The starting design is a nanobody (VHH) modelled against YtxJ, a bacterial redox-active protein of the bacillithiol system.

Target: MNKLQSVEDLAEALHESIERPILLFKHSLTCPISTRALNELQSYLEHADSRISYKLITVQTARGVSDEAASKLRLTHQSPQAILVRNGREVWSASHFDITASALAEAIRRAVG

Starting nanobody: EVQLVESGGGLVEAGGSLRLSCVASGLILGFFQTAWFRQVPGQEREFVSHINFLDDTTYYADSVKGRFTISRDNAKNAMYLQMNELKPDDTAVYYCAAANAFLEDHTDPSEYKFWGQGTQVTVSS

The two are predicted to dock like this:
Amino acid sequence: MNKLQSVEDLAEALHESIERPILLFKHSLTCPISTRALNELQSYLEHADSRISYKLITVQTARGVSDEAASKLRLTHQSPQAILVRNGREVWSASHFDITASALAEAIRRAVG
Amino acid sequence: EVQLVESGGGLVEAGGSLRLSCVASGLILGFFQTAWFRQVPGQEREFVSHINFLDDTTYYADSVKGRFTISRDNAKNAMYLQMNELKPDDTAVYYCAAANAFLEDHTDPSEYKFWGQGTQVTVSS
């Protein structure tokens, strides 16, 4: 499951983060900054680490999921926003222009290393 | 390294069905634009079908509408093309392809970055 479309999907992803890290990626369909960040994510995913799971939250179609993630992780909502989660807790995040393929690779390497 | 591997091609009589699969490694298909193209020797690659990864909207070439169905199974990292009511004109090598988020023209093969090696579909009359 790559898209989180319900609060139940999010709960399952957070539970999964106990055994392996997850990357949550929030994006907006109407924001050019989100589009640039999606391209950075896709560039990283050409060499994706298989030891973590990748999840997408589309803010316009899954607003409840986006709000719940911000609440449960105690992290101010941003769009775009990348959040690396372990044991149900945020261990790294970046938003807007800070979301780069190199930043993602570095954060993920540290989380699985 | 990104690899897309098609399978499920073969020889089938007109009116029959085939299901093509495309399994990816090194790439998570659910985060990329994906499509099926086909090619007859001596001709350019022709658009068959596309599924938009952001909203799951599906698109089909007019020649295959109502007969072909594109789908994706993110758990298996796979994309499928169900081909029903096959015609001799469907004979081609079928390719799966993937692209970044920005597609100005999803029917244009030059917009796709990753390609499989293809699987042959031959429809006898």

All structures and outcomes here are predictions, with no affinity measurements behind them. Residues are numbered sequentially along each chain rather than by an antibody scheme, and mutations are always in the nanobody.

In CDR1, Phe31 lies among target Asn2, Leu41, Leu45, Tyr54, Lys55 and Leu56, with Phe32 alongside. CDR2 hydrogen-bonds to target Lys3, which also forms a salt bridge with the nanobody's Asp56. CDR3 reaches target Gln42 and Glu46. Each variant is built from, and compared with, the best design so far, called the incumbent.

## Variant 1: Phe31 and Phe102

Tyrosine in place of Phe31, with methionine in place of Phe102, is computed to be strongly unfavorable. No reliable binding pose emerges. Phe102 only grazes the target, so the closely surrounded Phe31 is the likelier cause, though this pair cannot establish that.

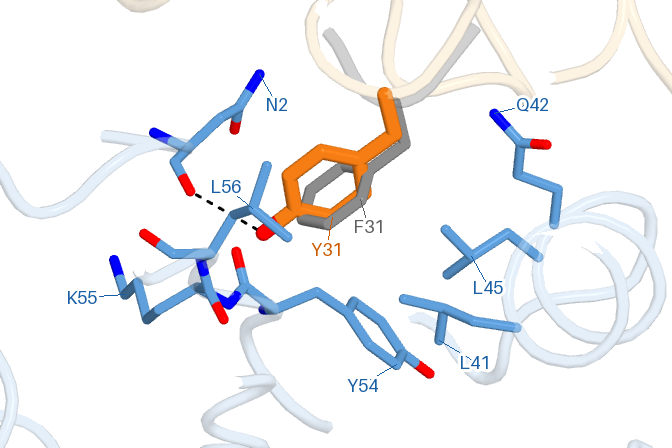
Tyrosine (orange, new) in place of Phe31 (gray, old), with target residues in blue, including Leu41, Leu45 and Tyr54. Here and below, any dashes link polar atoms that lie close in one sampled model; the text counts only contacts that most of the models share.

## Variant 2: Phe32 and Leu54

With methionine in place of Phe32 and arginine in place of Leu54, the modelled interface deteriorates sharply. The nanobody finds no convincing placement. Phe32 normally rests on target Gln42 and Leu45, and Leu54 on target His27. Losing the ring or adding the charge could each be responsible.

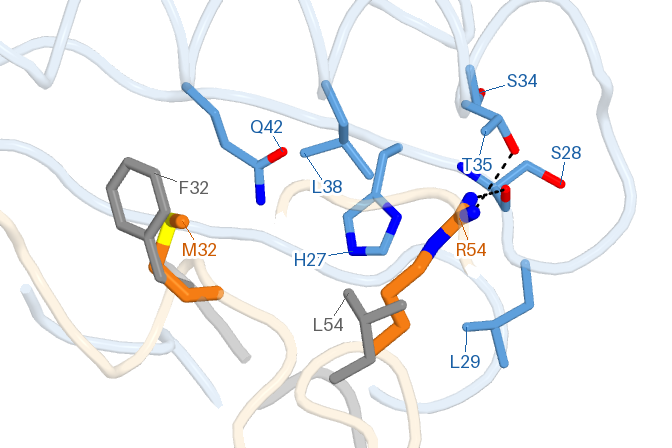
Arg54 and Met32 with target His27, Leu29, Leu38 and Gln42.

## Variant 3: Phe53 and Asn100

Leucine in place of Phe53, with valine in place of Asn100, is predicted to be neutral, and the incumbent stays. Position 53 keeps its backbone hydrogen bond to target Lys3, which needs no particular side chain. Position 100 remains at the fringe of target Asn39 and Gln42.

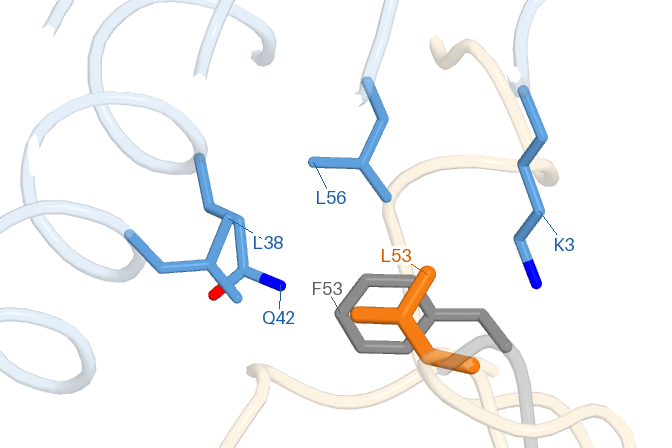
Leu53 with target Lys3, Leu38, Gln42 and Leu56.

## Variant 4: Gln33 and Ala101

Asparagine in place of Gln33, with valine in place of Ala101, outperforms in silico and becomes the incumbent. Val101 keeps the backbone hydrogen bond to target Gln42 and adds packing on Thr35, Leu38, Asn39 and Gln42, although the nanobody's Leu54 leaves target His27. Position 33 has no steady contact in either form. Valine filling space against the helix is the plausible explanation, but it is not tested alone.

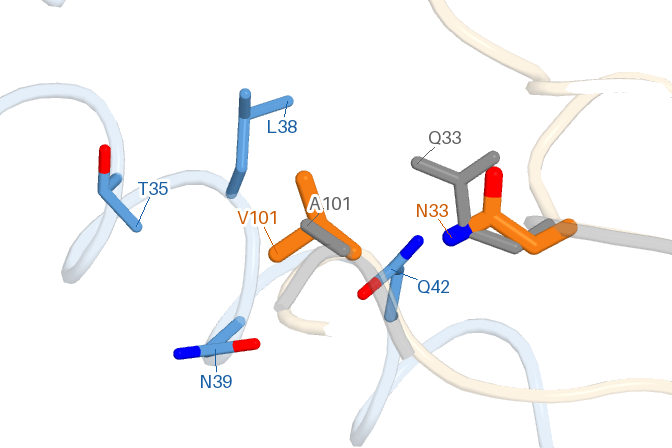
Val101 and Asn33 with target Thr35, Leu38, Asn39 and Gln42.

## Variant 5: Phe31

Tyrosine in place of Phe31, now alone, is predicted to be highly deleterious. The model yields no dependable pose. Only a hydroxyl is added, suggesting that the largely nonpolar site around target Leu41, Leu45 and Tyr54 lacks room or a partner for it.

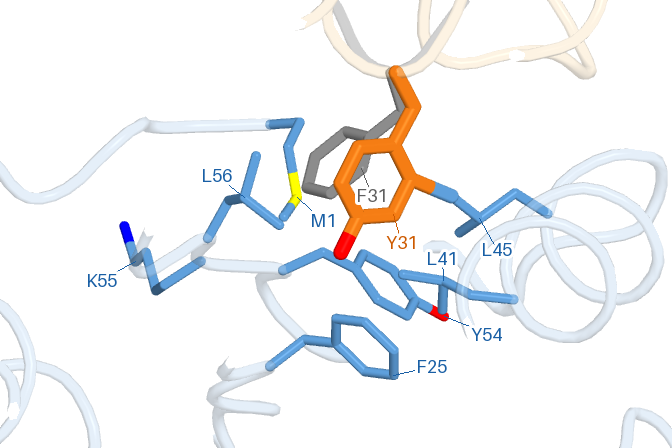
Tyr31 with target Phe25, Leu41, Leu45, Tyr54 and Leu56.

## Variant 6: Phe31

Asparagine in place of Phe31 is expected to give a much weaker binder. Again the pose is unresolved. A small polar amide probably cannot replace the ring's broad contact with the target's leucines and Tyr54.

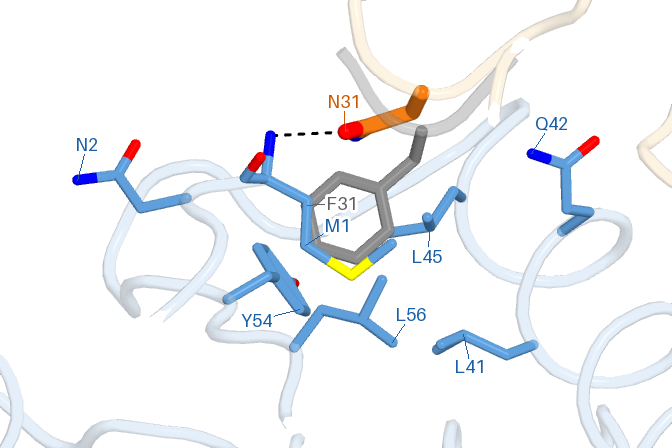
Asn31 with target Leu41, Leu45, Tyr54 and Leu56.

## Variant 7: Phe31 and Leu54

Isoleucine in place of Phe31, with methionine in place of Leu54, underperforms badly in silico. No credible complex forms, although both replacements are hydrophobic. Position 31 may need a flat ring, but disturbing Leu54, which rests on target Leu29 in the incumbent, could also contribute.

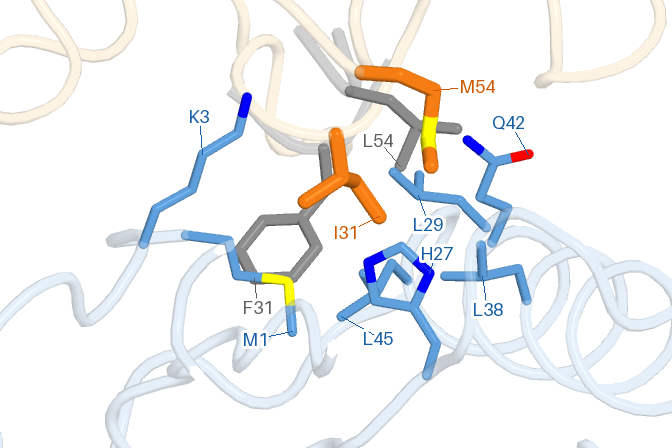
Ile31 and Met54 with target His27, Leu29, Leu38 and Leu45.

## Variant 8: Leu27, Ile28 and Phe114

Histidine in place of Leu27, alanine in place of Ile28 and tyrosine in place of Phe114 are together computed to be very unfavorable. Ala28 loses isoleucine's contact with target Tyr54, which His27 now meets instead. Tyr114 and the backbone of the nanobody's Glu1 gain hydrogen bonds to target Glu46. These additions evidently fail to compensate, though no single mutation can be blamed.

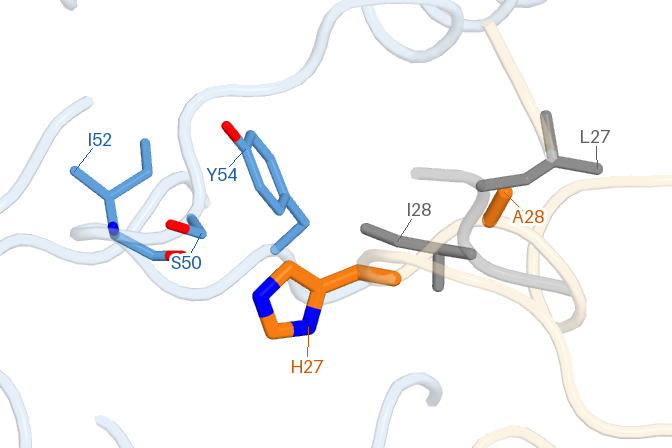
His27 and Ala28 with target Ser50, Ile52 and Tyr54, the old binder laid onto the new pose.

## Variant 9: Gly30 and Lys113

The modelled interface deteriorates markedly with glutamine in place of Gly30 and arginine in place of Lys113. Arg113 preserves the salt bridge to target Glu46. Gln30 packs on target Asn2 but loses glycine's backbone hydrogen bond to it, while Phe31 slips from target Leu41 and Lys55. A side chain at position 30 may therefore unseat its neighbor.

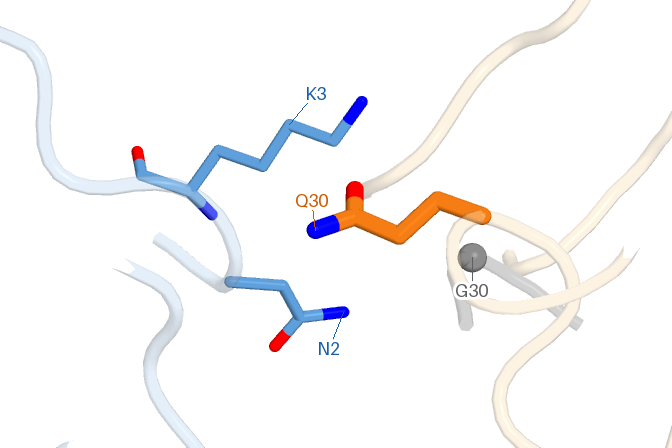
Gln30 with target Asn2 and Lys3.

## Variant 10: Gly30, Phe102 and Phe114

Glutamate in place of Gly30, with tyrosine in place of both Phe102 and Phe114, is predicted to be severely deleterious. No trustworthy pose remains to inspect. Losing the glycine beside target Asn2 is again a suspect, but either tyrosine could share responsibility.

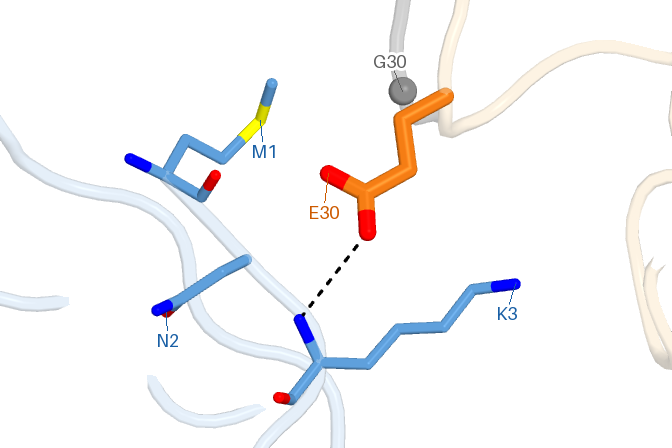
Glu30 with target Met1, Asn2 and Lys3.

## Variant 11: Phe114

Leucine in place of Phe114 is expected to make a far weaker binder. Phenylalanine lies against target Glu46, whereas leucine makes no lasting target contact. The ring's reach and breadth seem to matter even beside a charged residue.

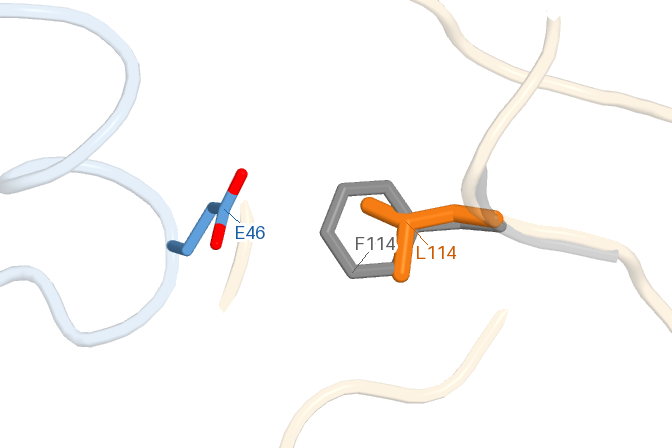
Leu114 with target Glu46.

## Variant 12: Leu54

Alanine in place of Leu54 underperforms by a wide margin in silico. Leucine packs on target Leu29, while alanine only brushes Leu29 and Lys3. Its methyl group is probably too short to cover this hydrophobic patch.

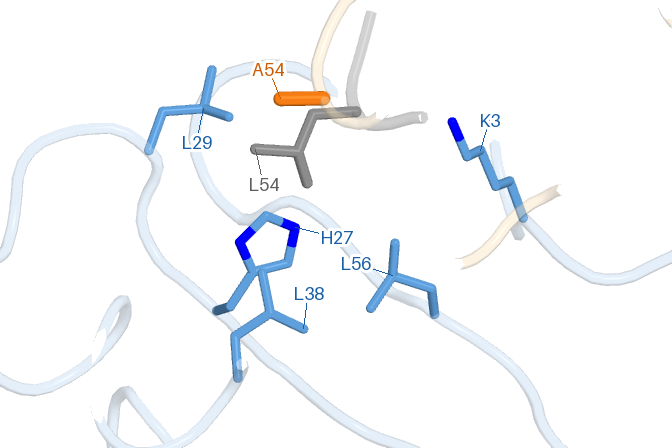
Ala54 with target Lys3, His27, Leu29 and Leu38.

## Variant 13: Ile28

Tryptophan in place of Ile28 is predicted to be beneficial, and this variant becomes the incumbent. The larger ring keeps contact with target Tyr54 and extends to Ala48 and Ser50. The added coverage apparently outweighs Phe31's loss of contact with target Lys55 and Leu56.

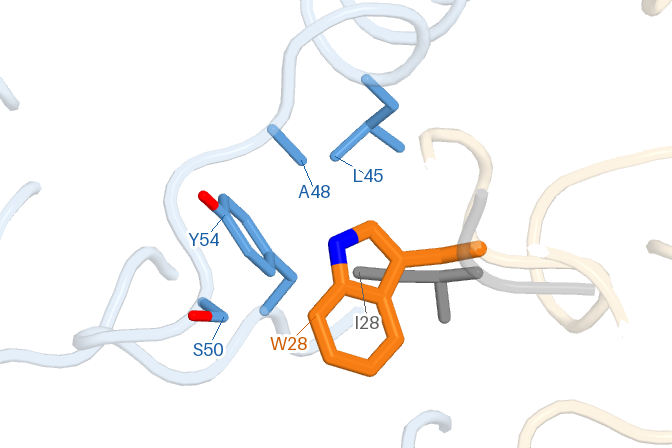
Trp28 with target Leu45, Ala48, Ser50 and Tyr54.

## Variant 14: Phe31 and Phe32

With valine in place of Phe31 and leucine in place of Phe32, the modelled interface deteriorates drastically. The nanobody has no well-defined position. Both rings normally lie on target Leu45, and smaller aliphatic groups probably leave that surface underfilled. Their separate effects are unknown.

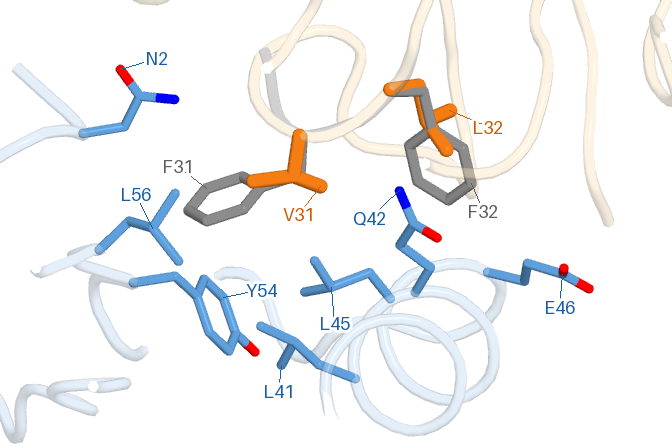
Val31 and Leu32, laid onto the earlier design's pose, with target Leu41, Gln42, Leu45 and Tyr54.

## Variant 15: Asp55, Asn100 and Phe102

Threonine in place of Asp55, glycine in place of Asn100 and isoleucine in place of Phe102 are jointly computed to be favorable, giving a new incumbent. Thr55 just reaches target Lys3. Gly100 gives up the hydrogen bond to target Asn39 that Asn100 makes in the previous incumbent, and Ile102 keeps contact with Asn39 but leaves Thr35. Leu54 takes over from Phe53 against target Leu38. These contacts do not clearly explain the gain.

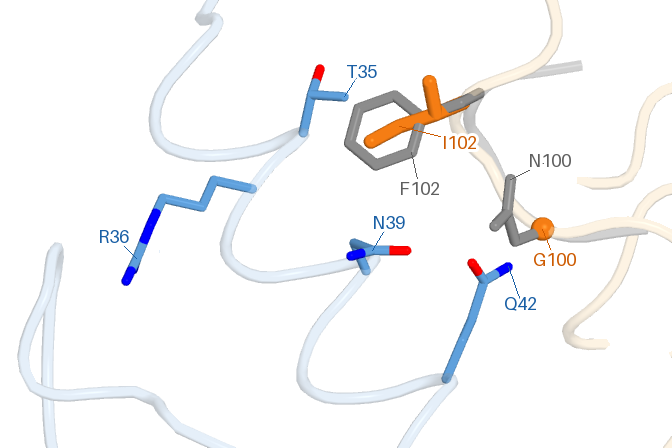
Ile102 and Gly100 with target Thr35, Arg36, Asn39 and Gln42.

## Variant 16: Gly30 and Leu54

Serine in place of Gly30, with lysine in place of Leu54, is expected to yield a much weaker binder. Ser30 hydrogen-bonds to target Asn2, but the nanobody's Asn74 stops doing so. Lys54 gains hydrogen bonds to target Thr35 and the Leu29 backbone, while losing the backbone bond to Lys3 and packing on His27. Placing a charge among the target's leucines may be costly, though the serine could matter too.

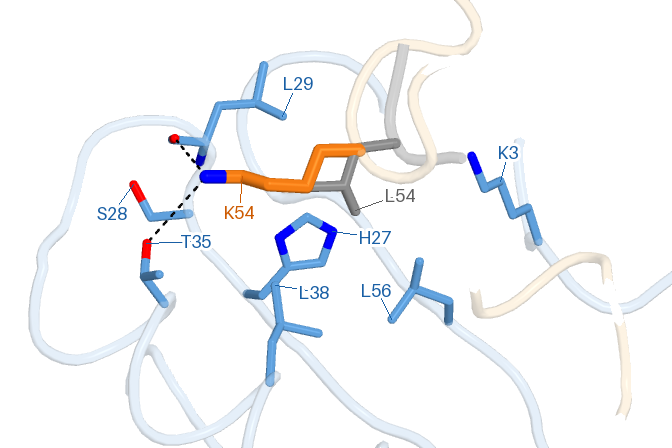
Lys54 with target Lys3, His27, Leu29, Thr35 and Leu38.

## Variant 17: Val101

Leucine in place of Val101 is predicted to be strongly deleterious. It retains the backbone hydrogen bond to target Gln42 and packs on Thr35 and Leu38, but no longer on Asn39 or Gln42. Ile102 gains target Thr35, while Leu27 and Leu54 lose target Glu46 and His27, respectively. The longer side chain seems to shift the whole fit.

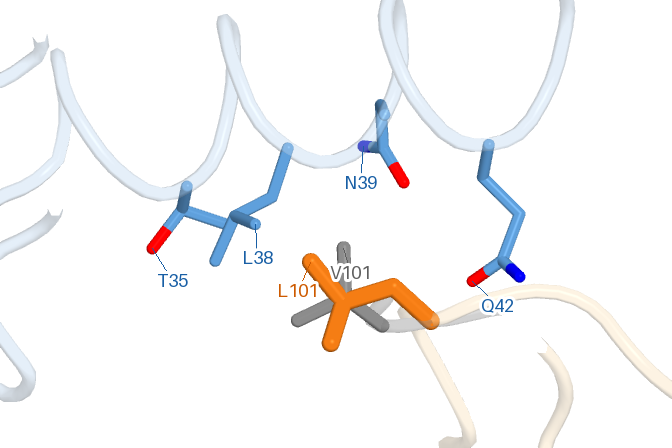
Leu101 with target Thr35, Leu38, Asn39 and Gln42.

## What the target wants

The best design is variant 15, which carries Trp28, Asn33, Thr55, Gly100, Val101 and Ile102 and far outperforms the start in silico.

Final nanobody: EVQLVESGGGLVEAGGSLRLSCVASGLWLGFFNTAWFRQVPGQEREFVSHINFLTDTTYYADSVKGRFTISRDNAKNAMYLQMNELKPDDTAVYYCAAAGVILEDHTDPSEYKFWGQGTQVTVSS

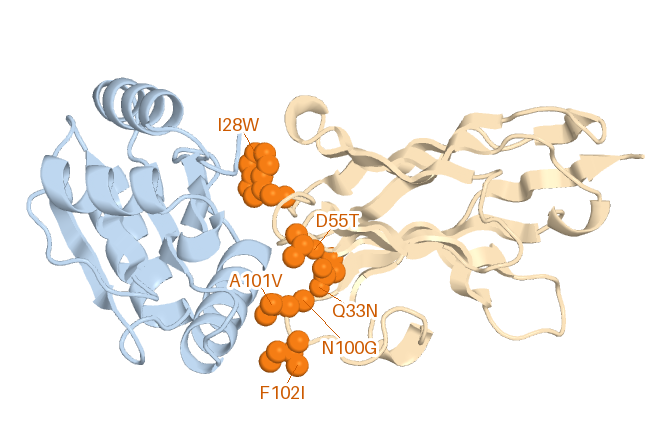
The final complex, with the target pale blue, the nanobody pale orange and the mutated side chains as orange spheres.

The predictions favor phenylalanine at 31, against target Leu45 and Tyr54, where neither an added hydroxyl nor a small amide is tolerated. They also favor retaining Gly30 and Phe32, although these are only mutated in combination. Tryptophan is preferred over isoleucine at 28, with the caveat that it is not among the steady contacts in the final model.

Elsewhere, the models favor leucine at 54 for target His27, Leu29 and Leu38, and compact valine at 101 for the helix from Thr35 to Gln42. Phenylalanine at 114 suits target Glu46, and the salt bridges from Asp56 to target Lys3 and from Lys113 to target Glu46 persist. Positions 53, 55, 100 and 102 appear more permissive.

The predictions argue against shrinking the hydrophobic side chains at 31, 54 and 114, lengthening the one at 101, or giving up close packing for extra hydrogen bonds.